# A nanobody against coenzyme PQQ synthesis protein D

The target is coenzyme PQQ synthesis protein D from Hydrogenobacter thermophilus. Every structure and outcome here is a computer prediction, and no binding has been measured.

Target sequence: MIEYEKIPILKKGVVLRETANRKLLLIPEGYIELDDVSWDILRRCDGTKKLGEIIEELKSVYTGDPKIIEEDTLQLLMELKKECLLDFFSS

Starting nanobody: EVQLVESGGGLVQPGGSLRLSCAASGGNSNLPRVGWFRQAPGKEREFVAAIRLMAGSRAYADSVKGRFTISADNSKNTAYLQMNSLKPEDTAVYYCAKEGVLGRFDWGQGTLVTVSS

Predicted starting complex, target first:
């Protein structure tokens, strides 16, 4: 919750790549294949939007329970932050 | 630490139905991404069904499409697998799993389903 005013961005060397029918997160150690929802969340982490804005955009696009949308998004970003693949910056 | 407990397995005749449950408790017991897998004797564990509640999207193995339905009740931190038109080939231990995005799974203990005359 305290990170809502901060801007999530993928760290140096972590790149989204889409080829044919595959959505990938390229990392220094290789890659992680992403499903459509994880892709959609991470493509919004381009350094231009606060976390709170990203969550509100996702709530407007997805029909799931807003609490689940928020929890799913936070879990993904915190997993990536824990692995040093994403960080949060002050605007 | 999250704990997943499957229930609802048992012996059923071909053509019958069972409903499996997967209850999450402990640490982070939310189930935004949950799946079912199964393992028959002498075979590798295989994917059965998954749901990502945020999108309401569901995926099924081809072998169970039209017969199995995955669902979840977020208020109870519980996922379900409704299995209809069961066949002897569906005999297996069924496992519930909470999916992380980075390929990690939290697994339950499994529940045995036997489809036999």

Residues are numbered sequentially along each chain, not by an antibody scheme. Mutations are always in the binder.

The starting design sits on a largely helical, acidic face. The binder's Arg33 (CDR1) forms salt bridges with target Asp72 and Glu79, and its Arg52 (CDR2) with target Asp35 and Asp72. Also in CDR2, Met54 lies among target Val37, Ile41, Leu58, Tyr62 and Ile69. In CDR3, Val101 rests on target Leu76, and Leu102 on target Ile32, Leu80 and Glu83.

## The rim near target Glu71 and Gln75

Trial 1, S29A+E99K, comes out ahead of the starting design in the prediction and becomes the current lead. Neither new side chain holds a steady contact, though the binder's Asn28 and Pro32 now reach target Gln75. Replacing an acid with a base in CDR3 may suit this acidic face.

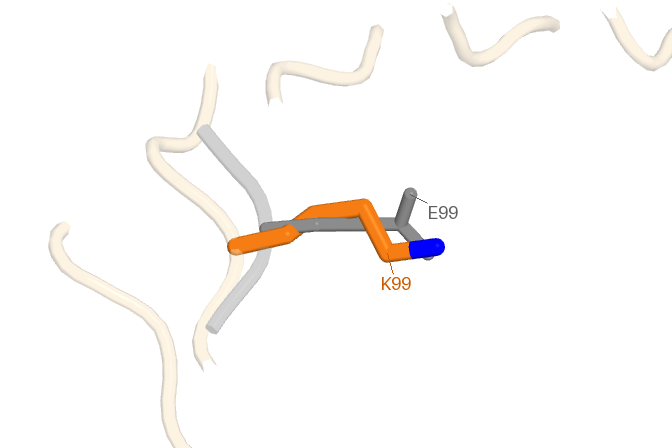
E99K, with no target residue near enough to draw; close-ups show old side chains in gray, new ones in orange and target residues in blue. Only one of the repeated predictions is pictured each time, with dashes for its possible hydrogen bonds; some don't hold up in repeat predictions, and the text doesn't count them.

Trial 2, N28A+N30G, is predicted to destabilize the complex greatly, leaving no reliable pose. In the current lead's CDR1, Asn28 hydrogen-bonds to target Glu71 and Gln75, and Asn30 touches that glutamate. Losing both amides probably loosens this rim.

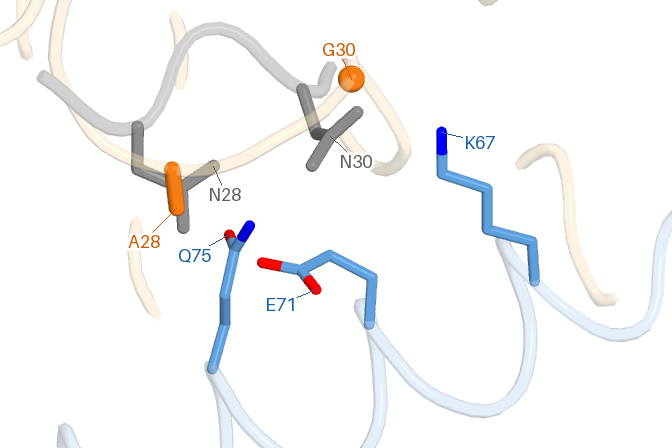
N28A+N30G laid onto the earlier pose, with target Lys67, Glu71 and Gln75.

## The acidic center and the helix carrying target Glu79

Trial 3, R52I+G100S, is predicted to stabilize the complex and is carried forward. The binder's Ile52 packs against target Asp35 and Val37, giving up arginine's salt bridges and its hydrogen bond to target Ser38. Binder Arg33 leaves target Glu79 and takes over Asp35 and Ser38, while the new Ser100 hydrogen-bonds to that glutamate. One arginine seems enough for the center, though either mutation could supply the gain.

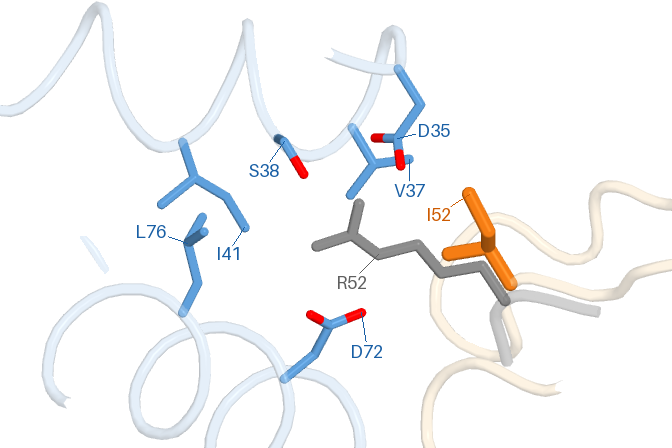
R52I, with target Asp35, Val37, Ser38 and Asp72.

In trial 4, V101A+R104K comes out level with the current lead in the prediction and is not kept. Binder Ala101 packs less widely than valine but retains target Leu76 and a backbone hydrogen bond to target Glu79. Lys104 preserves arginine's salt bridge to target Glu83, so the essential chemistry seems intact.

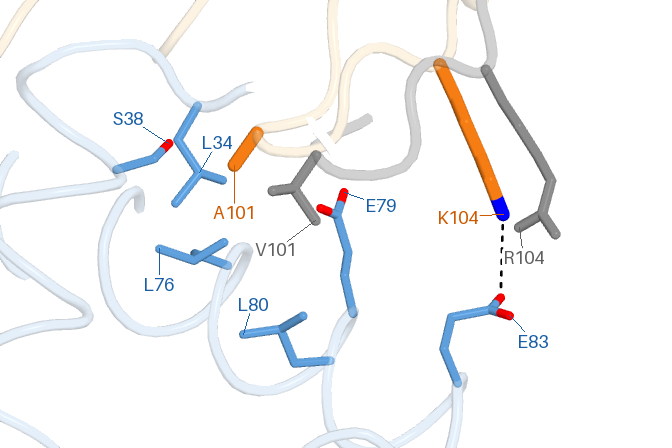
V101A+R104K, with target Leu76, Glu79, Leu80 and Glu83.

Trial 5, I52S+S100T+V101A, comes out far behind in the prediction, with no dependable placement. Since the binder's Ala101 was tolerated in trial 4, suspicion falls on the others. Serine offers target Val37 little nonpolar surface, and threonine's extra methyl may disturb the hydrogen bond to target Glu79.

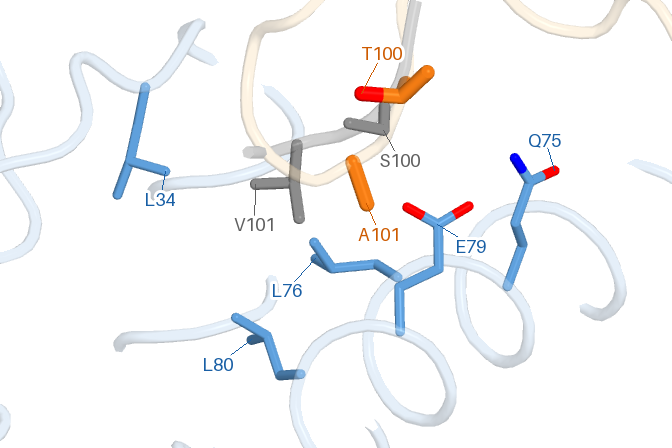
V101A+S100T, with target Gln75, Leu76, Glu79 and Leu80.

## The nonpolar patch and its neighbors

For trial 6, M54W+S100N, the prediction is a strongly destabilized complex of uncertain geometry. The binder's flexible Met54 fits among target Val37, Tyr62 and Ile69, where a rigid indole may be too large. Asparagine may also miss serine's bond to target Glu79.

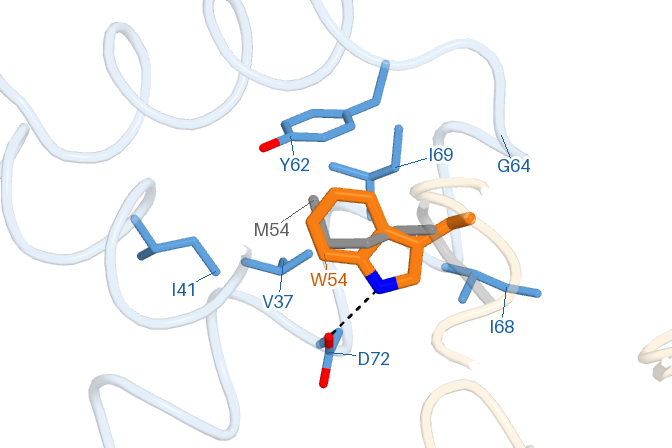
M54W, with target Val37, Tyr62, Gly64 and Ile69.

Trial 7, N28H+R33K+R104S, falls far behind in the prediction and finds no settled pose. It alters the binder's hydrogen bond to target Gln75 and removes its salt bridge to target Glu83. Lysine keeps Arg33's charge but may be unable to span target Asp35, Ser38 and Asp72 as a guanidinium group does.

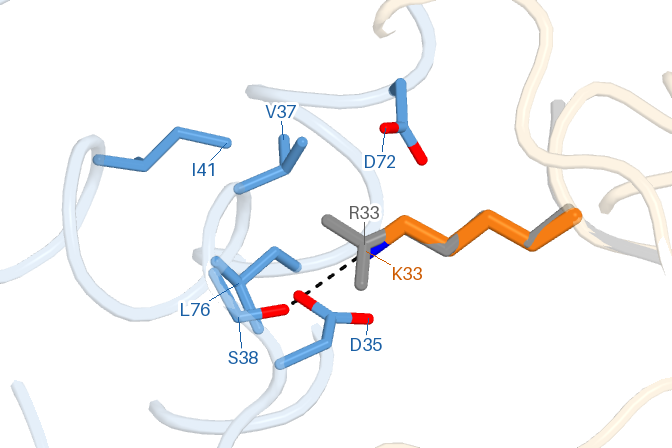
R33K, with target Asp35, Ser38 and Asp72.

With trial 8, P32L+V101P, the design comes out ahead in the prediction and becomes the current lead. The binder's Leu32 packs along target Glu71 and Asp72, where proline touched Asp72 and Gln75. Pro101 covers target Gln75, Leu76 and Glu79, and its backbone hydrogen bond goes to target Ser38 instead of Glu79. Binder Met54 regains target Ile41 and Leu58 while losing a backbone bond to target Gly64. Better packing or a stiffer CDR3 could explain the gain.

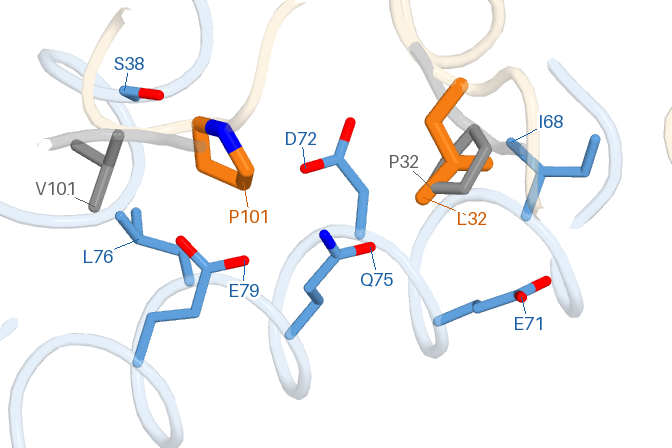
P32L+V101P, with target Ser38, Glu71, Asp72, Gln75 and Leu76.

Trial 9, R33L+I52Y+L102A, is predicted to destabilize the complex severely, and no clear pose emerges. The binder loses its charge beside target Asp35 and Asp72, gains a bulky ring by target Val37, and shortens the side chain covering target Leu76 and Leu80. Any of these could be responsible.

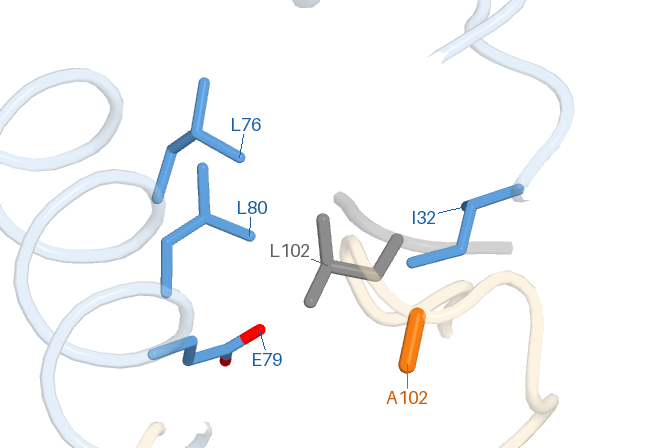
L102A, with target Ile32, Leu76, Glu79 and Leu80.

Trial 10, N30T+R33Y+L53V, also lands far behind in the prediction, without a trustworthy pose. Tyrosine cannot form the salt bridges of the binder's Arg33. The shorter threonine and valine may also fall short of target Gln75 and Ile68, which Asn30 and Leu53 reach.

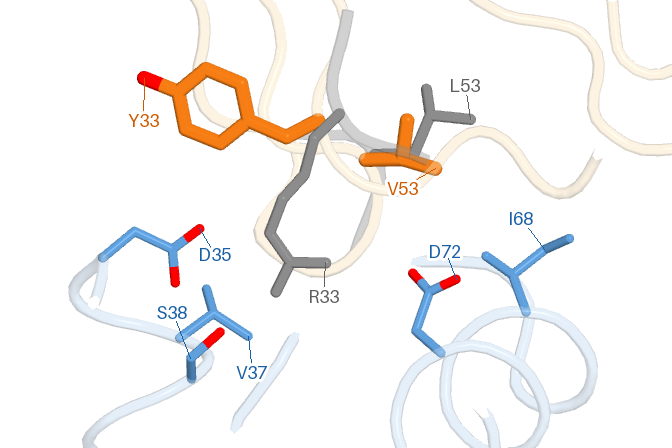
R33Y+L53V, with target Asp35, Ser38, Ile68 and Asp72.

## CDR3 and the target strand

Trial 11, V34A+K98T+G103N, is predicted to stabilize the complex and takes over as the current lead. Where glycine had no steady contact, the binder's Asn103 hydrogen-bonds to the backbone of target Glu33. Its neighbor Leu102 regains target Ile32, though Pro101 loses its bond to target Ser38. This hold on the strand plausibly helps, but Ala34 and Thr98, which make no lasting target contact, may contribute indirectly.

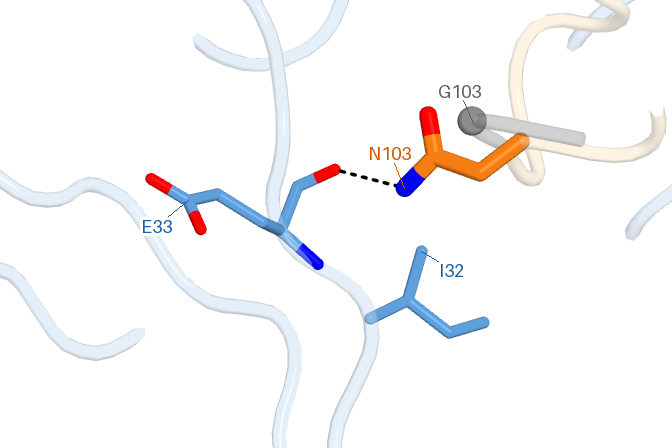
G103N, with target Ile32 and Glu33.

In trial 12, P101K+L102Y comes out far behind in the prediction and cannot be placed with confidence. Binder Pro101 packs on target Gln75 and Leu76, and Leu102 on target Ile32, Glu79 and Leu80. A long charged chain and a large ring probably fit this partly nonpolar surface poorly.

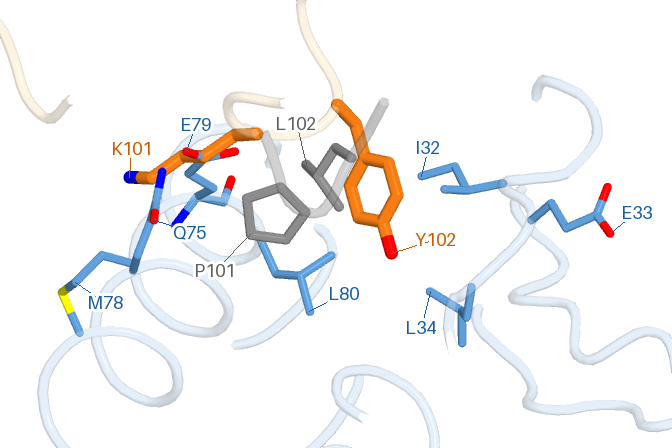
P101K+L102Y laid onto the earlier pose, with target Ile32, Gln75, Glu79 and Leu80.

## The center and its flanks

Trial 13, L32P+M54I, is predicted to destabilize the complex heavily, leaving the pose unresolved. Proline removes the binder leucine that packs on target Ile68, Glu71 and Asp72, but earlier leads docked with it. That points to the binder's Ile54, whose branched shape may not reach target Ile41 and Leu58 as methionine does.

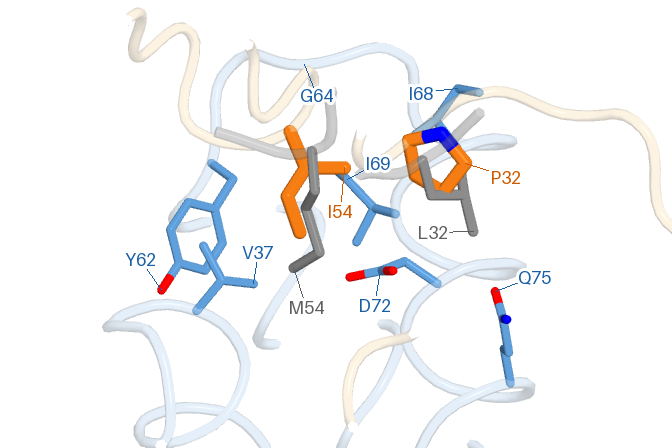
L32P+M54I, with target Val37, Tyr62, Ile68, Ile69 and Asp72.

Trial 14, R33L+I52P, trails far behind in the prediction, with no credible pose. Leucine leaves target Asp35 and Asp72 without their charged partner, and proline may distort CDR2 where isoleucine meets target Val37.

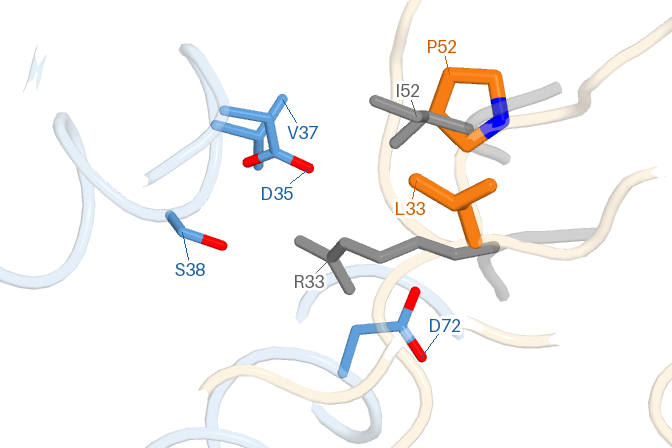
R33L+I52P, with target Asp35, Val37, Ser38 and Asp72.

Trial 15, L32Y+P101L, comes out far behind in the prediction, although it still docks. The binder's Tyr32 keeps leucine's contacts and adds a hydrogen bond to target Glu71, while Leu101 reaches target Leu80 and bonds through its backbone to target Glu79. However, binder Leu102 loses target Leu80, Asn103 loses the strand, and Met54 loses target Leu58. The larger side chains may gain contacts by displacing more useful ones.

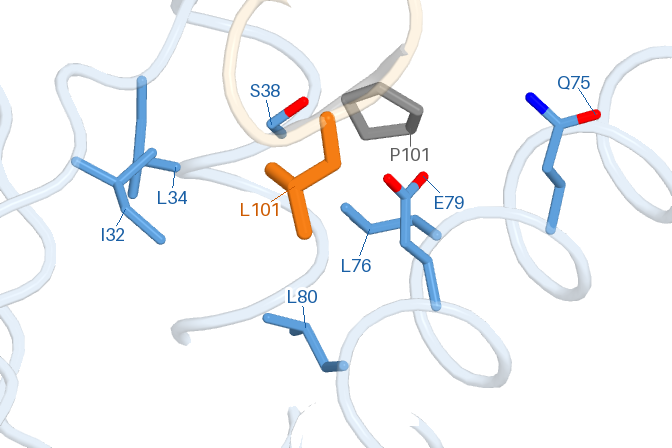
P101L, with target Gln75, Leu76, Glu79 and Leu80.

For trial 16, L32Y+R33L, the complex is predicted to be greatly destabilized, with no reliable pose. The binder's Tyr32 allowed docking in trial 15, so the lost salt bridges to target Asp35 and Asp72 are the likelier cause.

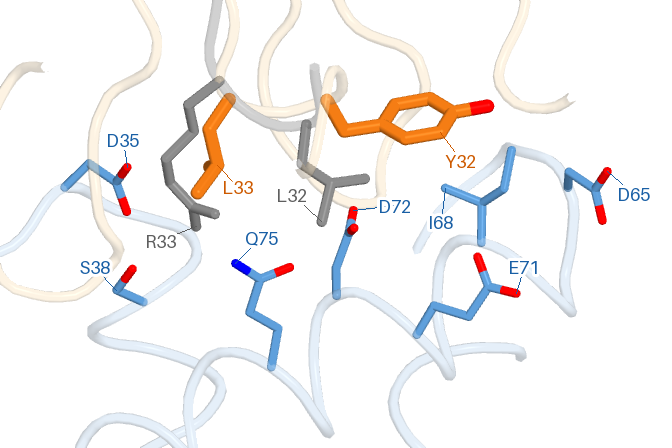
L32Y+R33L, with target Asp35, Ser38, Ile68, Glu71 and Asp72.

Trial 17, R33Q+L102P, ends far behind in the prediction and has no well-defined placement. Glutamine can donate hydrogen bonds but brings no charge to the target aspartates. Proline may both bend CDR3 and uncover target Ile32 and Leu80.

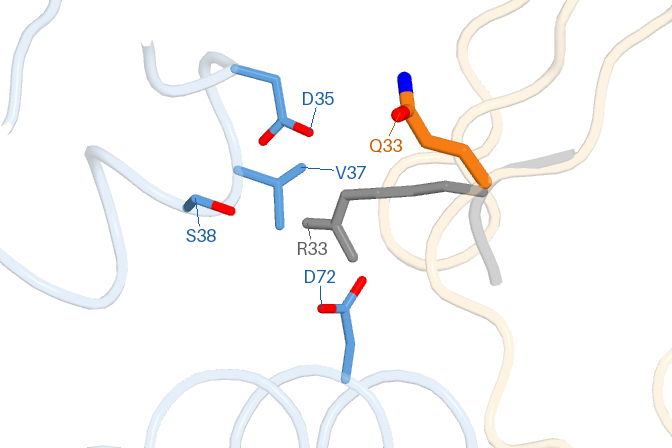
R33Q laid onto the earlier pose, with target Asp35, Ser38 and Asp72.

## CDR3 along target Leu76 to Leu80

Trial 18, S100A+P101I, is predicted to destabilize the complex substantially, though a pose remains. Alanine loses serine's hydrogen bond to target Glu79. Binder Ile101 packs on target Leu76 and Glu79, while Leu102 shifts from target Glu79 and Leu80 to Glu83. As in trial 15, a larger residue at binder position 101 accompanies a displaced Leu102, suggesting limited room.

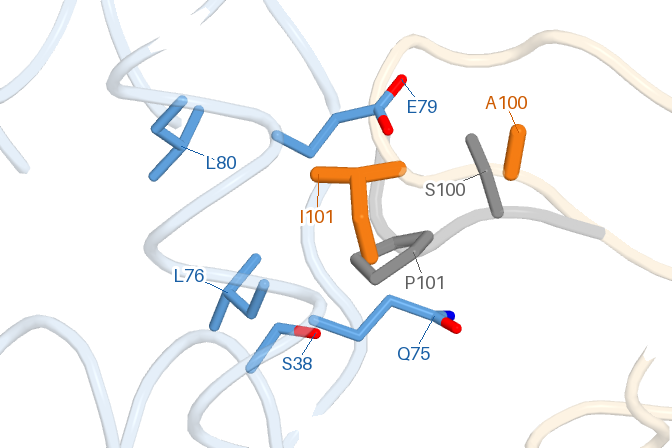
S100A+P101I, with target Gln75, Leu76, Glu79 and Leu80.

Trial 19, S100T+L102D, comes out far behind in the prediction, and its pose is uncertain. Aspartate puts a negative charge beside target Glu79 and removes leucine's packing on target Ile32 and Leu80. That seems the larger problem, though threonine may also disturb serine's hydrogen bond.

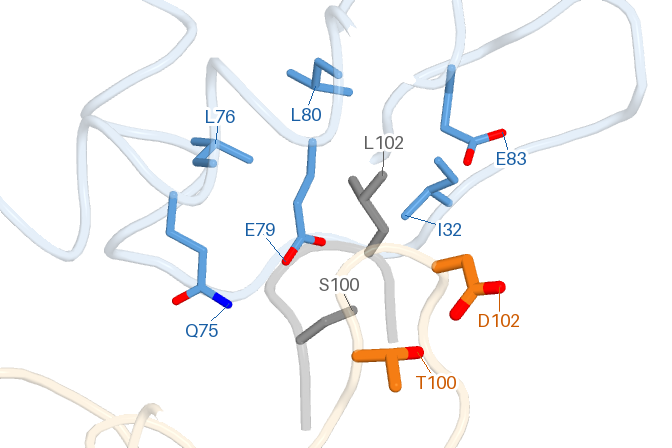
S100T+L102D laid onto the earlier pose, with target Ile32, Glu79, Leu80 and Glu83.

## What this target wants

The best design is that of trial 11, carrying S29A+P32L+V34A+R52I+K98T+E99K+G100S+V101P+G103N. It comes out far ahead of the start in the prediction, with a confidently modelled interface.

Final nanobody: EVQLVESGGGLVQPGGSLRLSCAASGGNANLLRAGWFRQAPGKEREFVAAIILMAGSRAYADSVKGRFTISADNSKNTAYLQMNSLKPEDTAVYYCATKSPLNRFDWGQGTLVTVSS

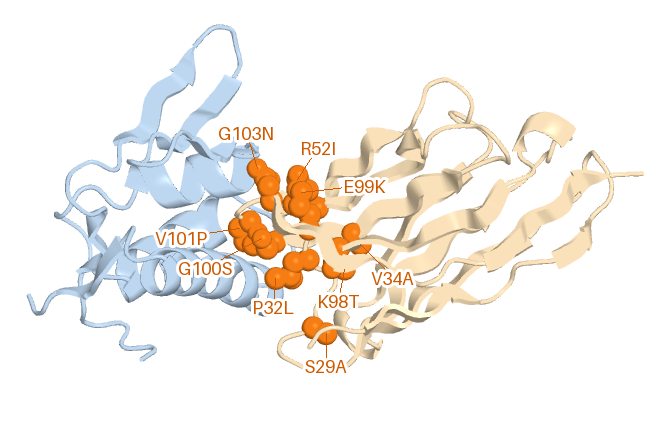
The final complex, with the target pale blue, the binder pale orange and side chains that differ from the start as orange spheres.

The predictions favor arginine at binder position 33, spanning target Asp35, Ser38 and Asp72. Every variant replacing it lost its pose, though each carried other mutations too. Around it they favor aliphatic or flexible nonpolar side chains: binder Leu32 along target Ile68, Glu71 and Asp72, Ile52 against target Val37, and Met54 reaching into the patch around target Ile41, Leu58 and Tyr62.

In CDR3, they favor a small hydroxyl at Ser100 and a positive charge at 104 for target Glu79, and a compact residue such as Pro101 over target Leu76. Binder Leu102 covers target Ile32 and Leu80, and Asn103 bonds to the target strand's backbone.

On the evidence of these combined mutations, the predictions disfavor aromatic rings at binder positions 32, 52, 54 and 102, larger side chains at 100 and 101, an acid at 102, and removing both CDR1 asparagines.